Side-chain substitutions in a minibinder against a T9SS type A sorting domain-containing protein

The starting design was a 77-residue minibinder that lay edge to edge with its target, a T9SS type A sorting domain-containing protein from Aquiflexum lacus (possibly a single domain of it). All structures and binding effects described here were computed rather than measured.

Target sequence: REITMYRELPPGEILIYPNPGREESNILVQLSGPGKVEIRIFDATGRLVYEEKEKQEGSFVRNLDLRGLSAGMYQVIVNSGNEVMTGRLVKEE

Starting design: NRKREYILRRLRKVFEVIEEGWKLIDFSIDEDGIVASVFFLKKKNRLAIIEIEFEPLDEEAREILERILEKIEEEQQ

Predicted complex (target, then binder):
């Protein structure tokens, strides 16, 4: 039997793809409405390696350039006011 | 081309979602060539994902799949 799965992302979720990523990855952010959005990414030692603040009208995709980052694990935090969304990004060499 | 026909059949849900007004914004194919993830956006505020499991794709079939999805993505720019 052929398998095809379809789903909409629920509000308050992010998805990171490709993950693991090599040269780039994307963050899909499902917002419930417009707002000021802050994206911060921390490396495994807690160092901030990426930061962006921008007003968004709704759900969006952000492309990340990983070429300056060491291979390893990163914590992605998206804050849209009182809503905080998190995800893990793995960078491969 | 039998590989192309197979791939187009497996992409049927992708075409249906596009006809419903979703825009294909990206895709990813795993390293083993078995699962493709296709990402959609509708009206700037709805995100959807299709995951398609294939019989393992050889290199030619993988290139055909990538070319088809890239063309769809380009046409929606």
């Amino acid at each position: 039997r052929e398998i095809t799965m379809y789903r909409e992302l629920p509000p308050g979720e992010i998805l990171i793809y490709p993950n693991p990523g090599r040269e780039e990855s994307n963050i899909l952010v499902q917002l419930s409405g417009p707002g000021k959005v802050e994206i911060r990414i921390f490396d495994a030692t807690g160092r901030l390696v990426y930061e962006e603040k921008e007003k968004q009208e709704g759900s969006f995709v952000r492309n990340l350039d990983l070429r300056g980052l060491s291979a390893g694990m990163y914590q992605v935090i998206v804050n849209s006011g009182n809503e905080v969304m998190t995800g893990r990004l793995v960078k491969e060499e | 081309n039998r590989k192309r026909e197979y791939i187009l059949r497996r992409l049927r849900k992708v075409f249906e979602v596009i006809e419903e007004g979703w825009k294909l914004i990206d895709f990813s194919i795993d390293e083993d060539g078995i699962v493709a993830s296709v990402f959609f956006l509708k009206k700037k505020n709805r995100l959807a994902i299709i995951e398609i499991e294939f019989e393992p794709l050889d290199e030619e079939a993988r290139e055909i799949l990538e070319r088809i999805l890239e063309k769809i993505e380009e046409e929606q720019q």

The binder's third strand paired with the target's N-terminal segment, with L47, I49, E51 and E53 making backbone hydrogen bonds to target L9, R7, M5 and I3, respectively. From the first helix, R9 and R10 formed salt bridges with target E2, while K13 and V17 rested on target Y6. Binder W22 and R46 met target E8, and D26 and F39 reached the surface around target L15, Y17 and L28. This design served as the initial running best, and each variant was built from the running best of the time.

The first variant carried D30E, in a binder loop where the aspartate had no lasting contact with the target. It was predicted to match the running best and was not kept. Binder S28 came to touch target Y17, but the glutamate, one methylene longer and equally charged, found no steady partner.

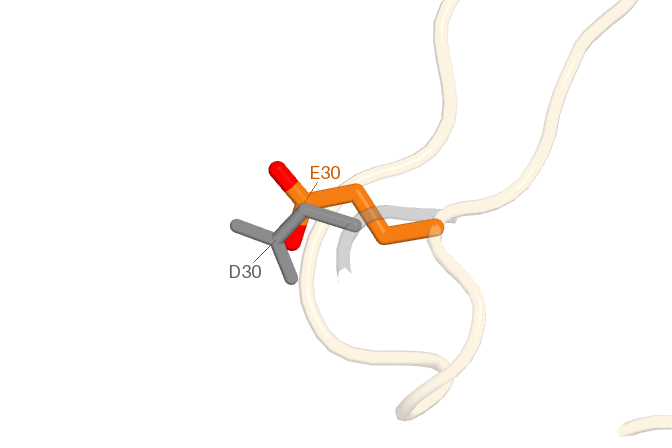
D30E, with no target residue near enough to draw; in close-ups the old side chain is gray, the new one orange and target residues blue. Here and below, any dashes link polar atoms that lie close in one sampled model; the text counts only contacts that most of the models share.

F39M replaced a ring on the binder's second strand that lay against target L15 and L28. With it in place, the binder appeared to equal the running best in predicted binding, and F39 stayed. Methionine touched target Y17 instead, perhaps trading one hydrophobic contact for another, and binder N45 lost its hydrogen bond to target S59.

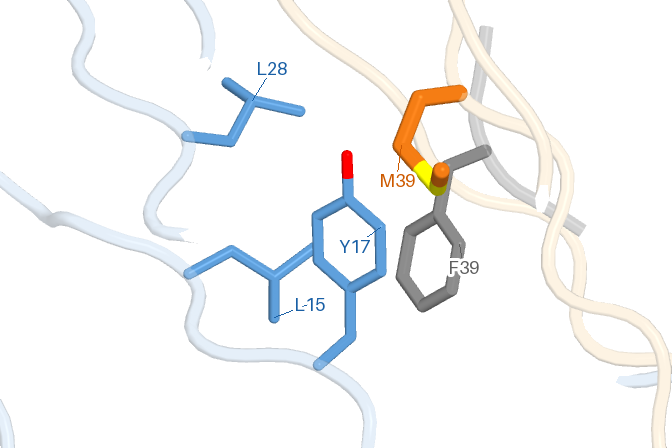
F39M with target L15, Y17 and L28.

K13R altered the helix lysine that lay across target T4 and Y6. It was computed to be neutral for binding and was set aside. Arginine touched only T4, but remained long and positively charged, which may have been sufficient.

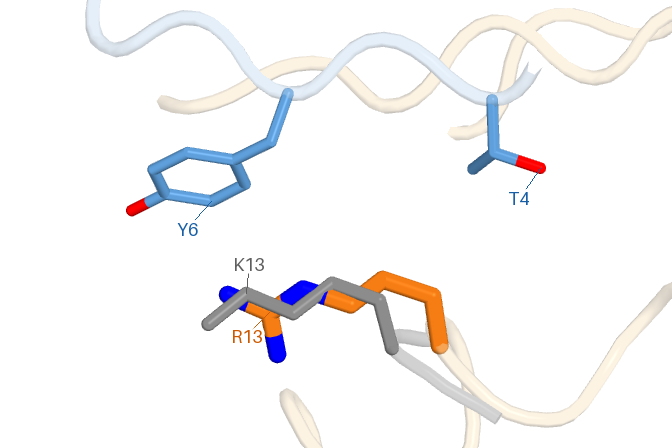
K13R with target T4 and Y6.

K13P put proline in place of the same lysine over target T4 and Y6. It weakened the predicted interaction, and the complex could not be modelled reliably. Proline lacks both the charge and a backbone amide hydrogen, so it may also have distorted the helix.

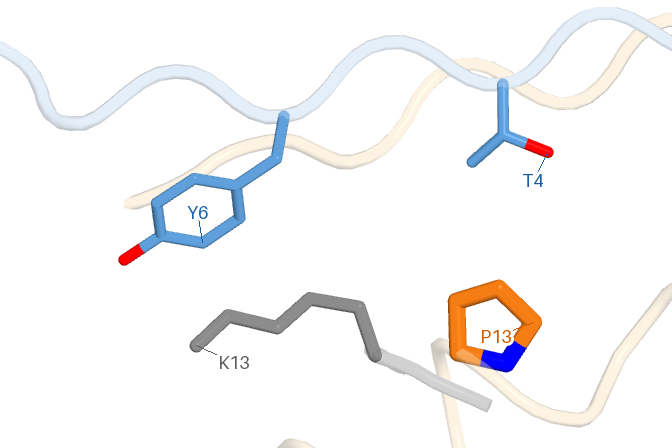
K13P with target T4 and Y6.

D26R reversed the charge of a residue on the binder's first strand that touched target Y17. It seemed to help greatly in the prediction, and the variant became the running best. Arginine lay against target N63 and the binder settled differently: V38 met target Y17, and F40 met target N26 and L28, while F39 left L28. Removing a negative charge near target E24 and improving the second strand's packing probably both contributed.

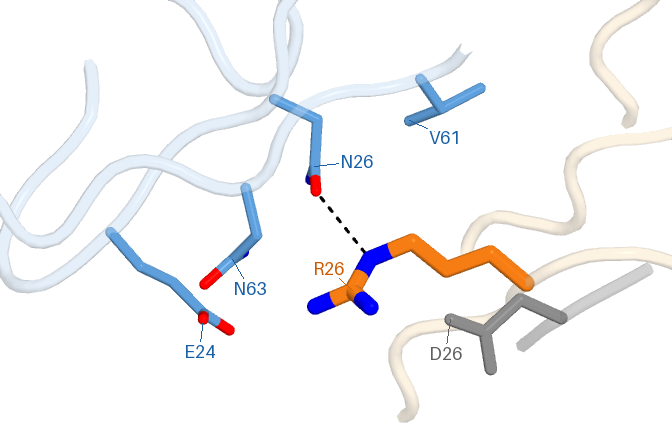
D26R with target E24, N26, V61 and N63, with the old binder laid onto the new pose.

The L47A variant shortened a third-strand leucine that sat among target L9, L28 and S59 and hydrogen-bonded to Q30. It was predicted to be much the weaker binder. Alanine kept the backbone bond to L9 and touched L28 and Q30, but no longer packed against L9 or S59. Binder V38 and F40 also lost their recently gained contacts, suggesting that the leucine's bulk helped seat the whole sheet.

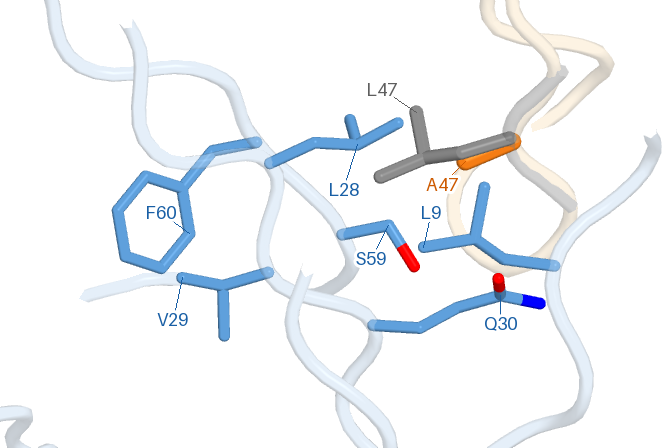
L47A with target L9, L28, V29, Q30, S59 and F60.

S28M lengthened a first-strand serine of the binder that only grazed target E24. The variant was predicted to outperform the running best and replaced it, carrying D26R forward. Methionine packed against target P18 and E24, and binder R26 gained a salt bridge to E24. The longer, nonpolar side chain evidently covered surface that serine could not reach, and may have steadied the neighbouring ion pair.

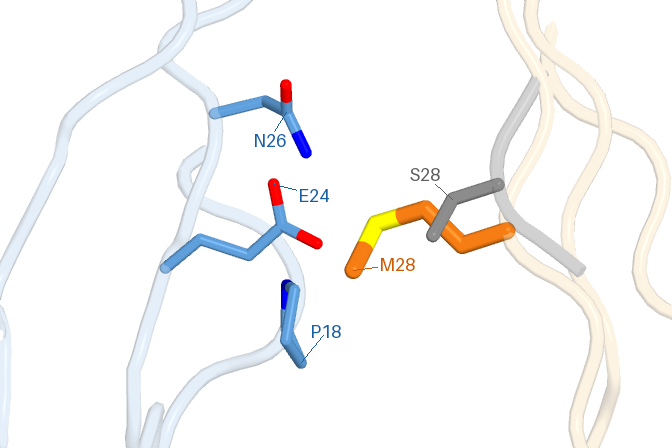
S28M with target P18, E24 and N26.

I50V removed a methyl group from a third-strand residue resting on target Y6. With valine in place, the modelled binder appeared to match the running best, which kept its isoleucine. Valine merely brushed target T4, M5 and Y6, so close packing here seemed to contribute little.

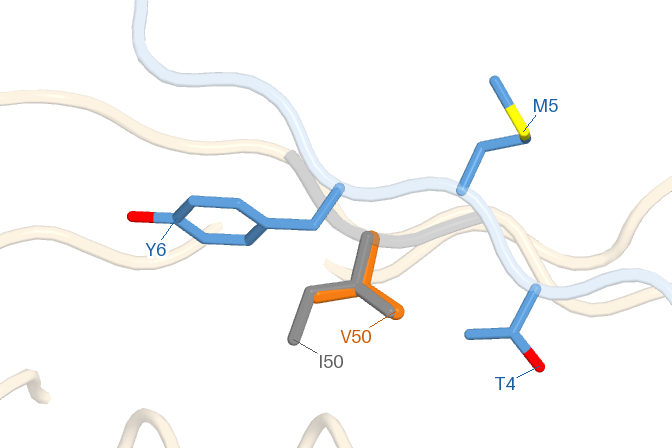
I50V with target T4, M5 and Y6.

D30E was then made in the background of D26R and S28M, where the loop aspartate still had no stable target partner. It was computed to be unfavorable for binding. Glutamate made no lasting contact either, and binder E51 lost a salt bridge to target R7. The local contacts did not explain why a previously neutral substitution now carried a cost.

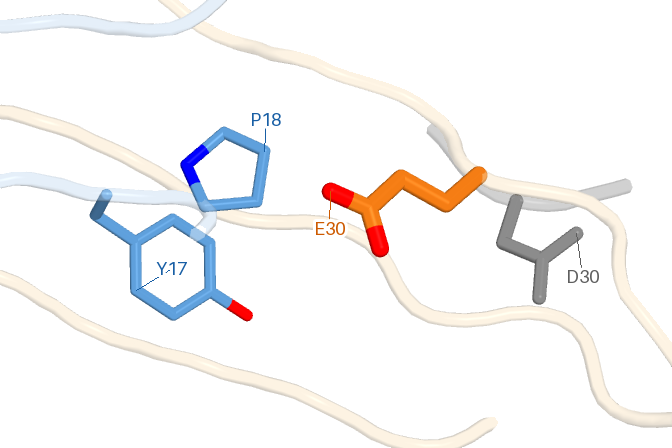
D30E with target Y17 and P18.

K13P was likewise revisited, with the lysine still lying on target T4 and Y6. It greatly weakened the predicted interaction. Proline touched T4 alone, binder V38 and F40 left target Y17, and binder E31 came close to the like-charged target E23. Loss of the positive side chain, perhaps compounded by helix strain, appeared to unsettle distant parts of the interface.

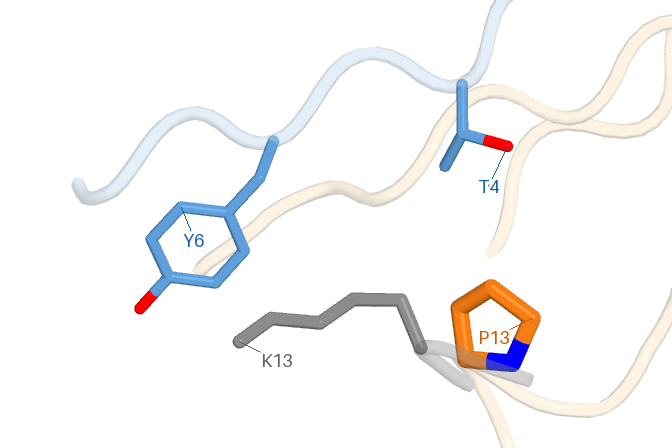
K13P with target T4 and Y6.

A48L enlarged a third-strand alanine that touched target Y6. In the model, it seemed to hurt binding. Leucine reached target Y6, R7 and E8, yet binder R9 and R10 lost their salt bridges to target E2, and R10 its hydrogen bond to the I3 backbone. The added bulk probably displaced the target's N-terminal segment relative to the helix.

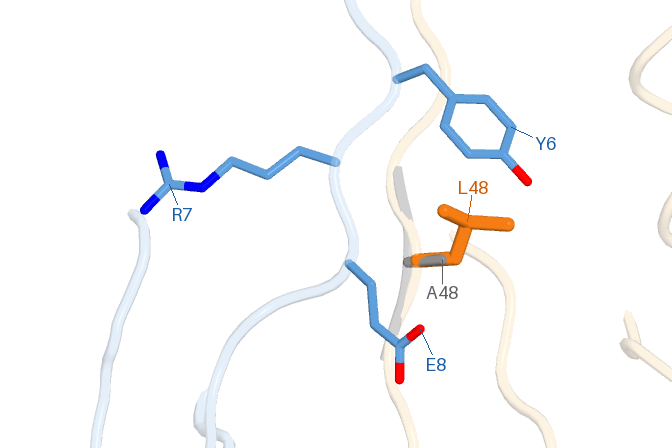
A48L with target Y6, R7 and E8.

The I50F variant placed an aromatic ring where isoleucine lay against target Y6. It was expected to bind far more weakly than the running best. Phenylalanine contacted target T4 and Y6, but binder R10 and K13 lost their contacts with T4, and R9 its salt bridge to E2. Since valine had been tolerated, the likely problem was crowding beside the helix.

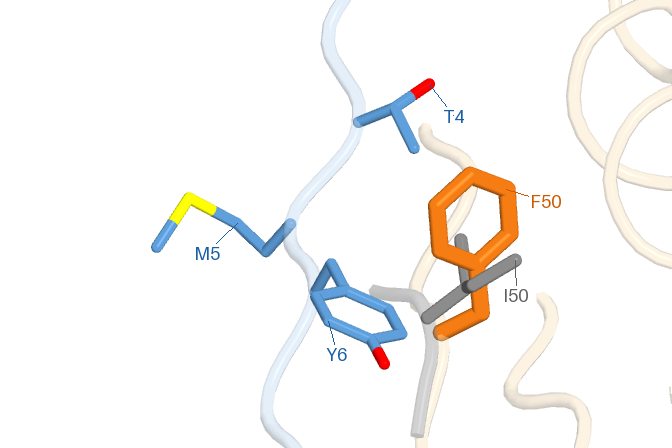
I50F with target T4, M5 and Y6.

W22K exchanged a binder loop tryptophan, which leaned on target E8, for lysine. The variant fell far below the running best in predicted binding, and no dependable arrangement of the complex emerged. Although lysine might have paired with E8, the broad indole ring may have been needed to pack there or to support the loop.

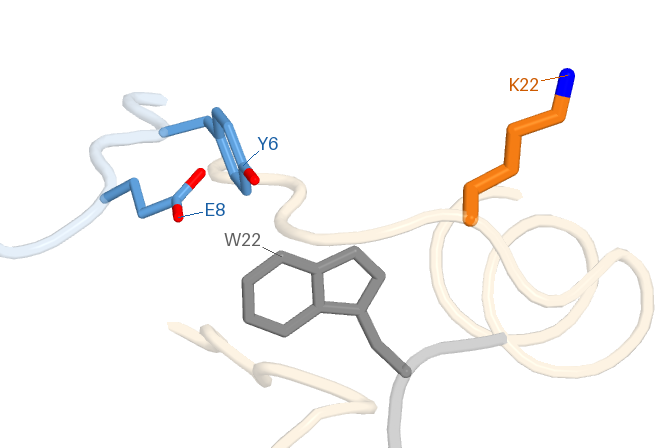
W22K with target Y6 and E8, with the variant laid onto the earlier design's pose.

K13D introduced a short, acidic side chain where lysine spanned target T4 and Y6. With it in place, the binder was predicted to underperform the running best by a wide margin. Aspartate hydrogen-bonded to T4, but binder R10 lost its bonds to target E2, I3 and T4. A negative charge may have competed for R10 and suited the acidic target segment poorly.

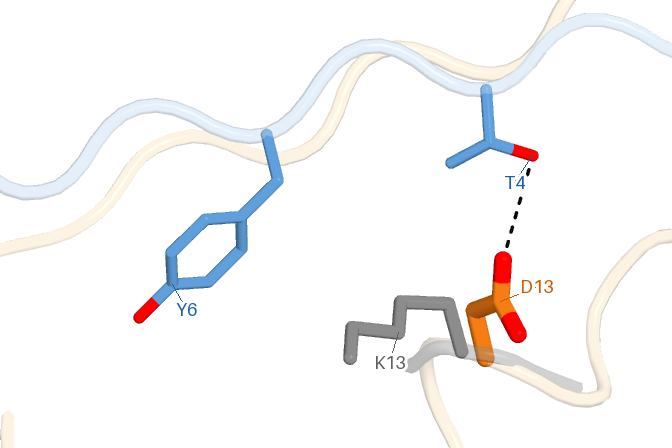
K13D with target T4 and Y6.

N45Y replaced a binder loop asparagine that made backbone hydrogen bonds with target Q30 and S59. It was unfavorable for predicted binding. Tyrosine kept the S59 bond, added one to the target E57 backbone and packed against L31, S32, G33 and G58. However, binder R26 lost its bonds to target E24 and N26, and R10 its bond to T4, suggesting that accommodating the ring shifted the binder.

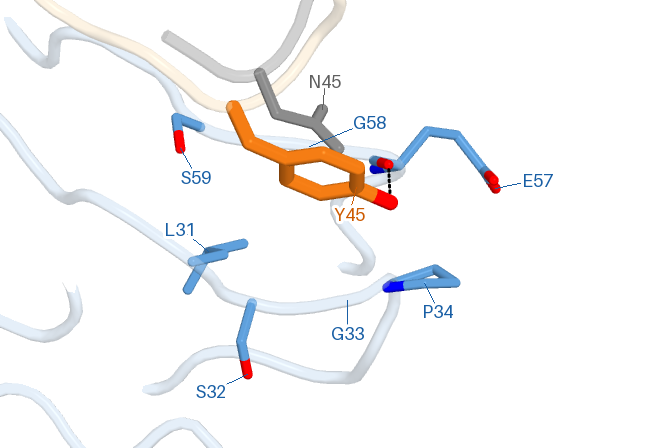
N45Y with target L31, S32, G33, P34, E57, G58 and S59.

K13E substituted the longer acidic residue for the lysine on target T4 and Y6. It sharply weakened the computed interaction. Glutamate touched only T4, binder V38 and F40 withdrew from target Y17, and binder E31 approached target E23. Arginine had also lost the Y6 contact without penalty, so charge was the more plausible explanation.

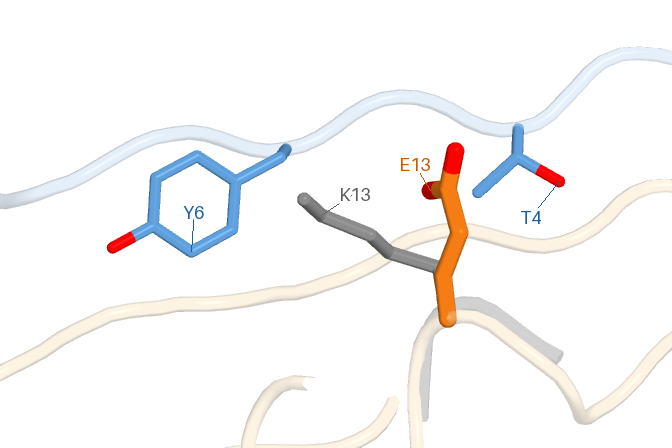
K13E with target T4 and Y6.

The best design overall carried D26R and S28M and was predicted to bind far better than the start, with a confidently modelled interface.

Final design: NRKREYILRRLRKVFEVIEEGWKLIRFMIDEDGIVASVFFLKKKNRLAIIEIEFEPLDEEAREILERILEKIEEEQQ

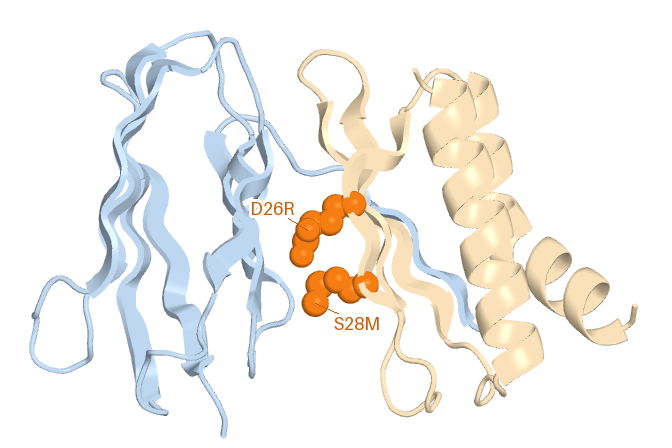
The final complex, with the target pale blue, the binder pale orange and side chains differing from the start as orange spheres.

Against this target, the predictions favored a binder strand paired along target I3 to L9, with a substantial hydrophobic residue such as leucine at binder position 47. The adjoining helix did best with a long, positive side chain at 13 and with R9 and R10 engaging target E2. On the other flank, the models favored arginine at 26 beside target E24, N26 and N63, methionine at 28 against target P18, and binder V38 and F40 lying on target Y17. Tryptophan was preferred at 22, alanine at 48, and isoleucine or valine at 50.

The predictions argued against proline or acidic residues at binder position 13, lysine at 22, alanine at 47 and, in the improved background, glutamate at 30. They also disfavored added bulk at 45, 48 and 50, where new local contacts came with the loss of polar bonds elsewhere in the interface.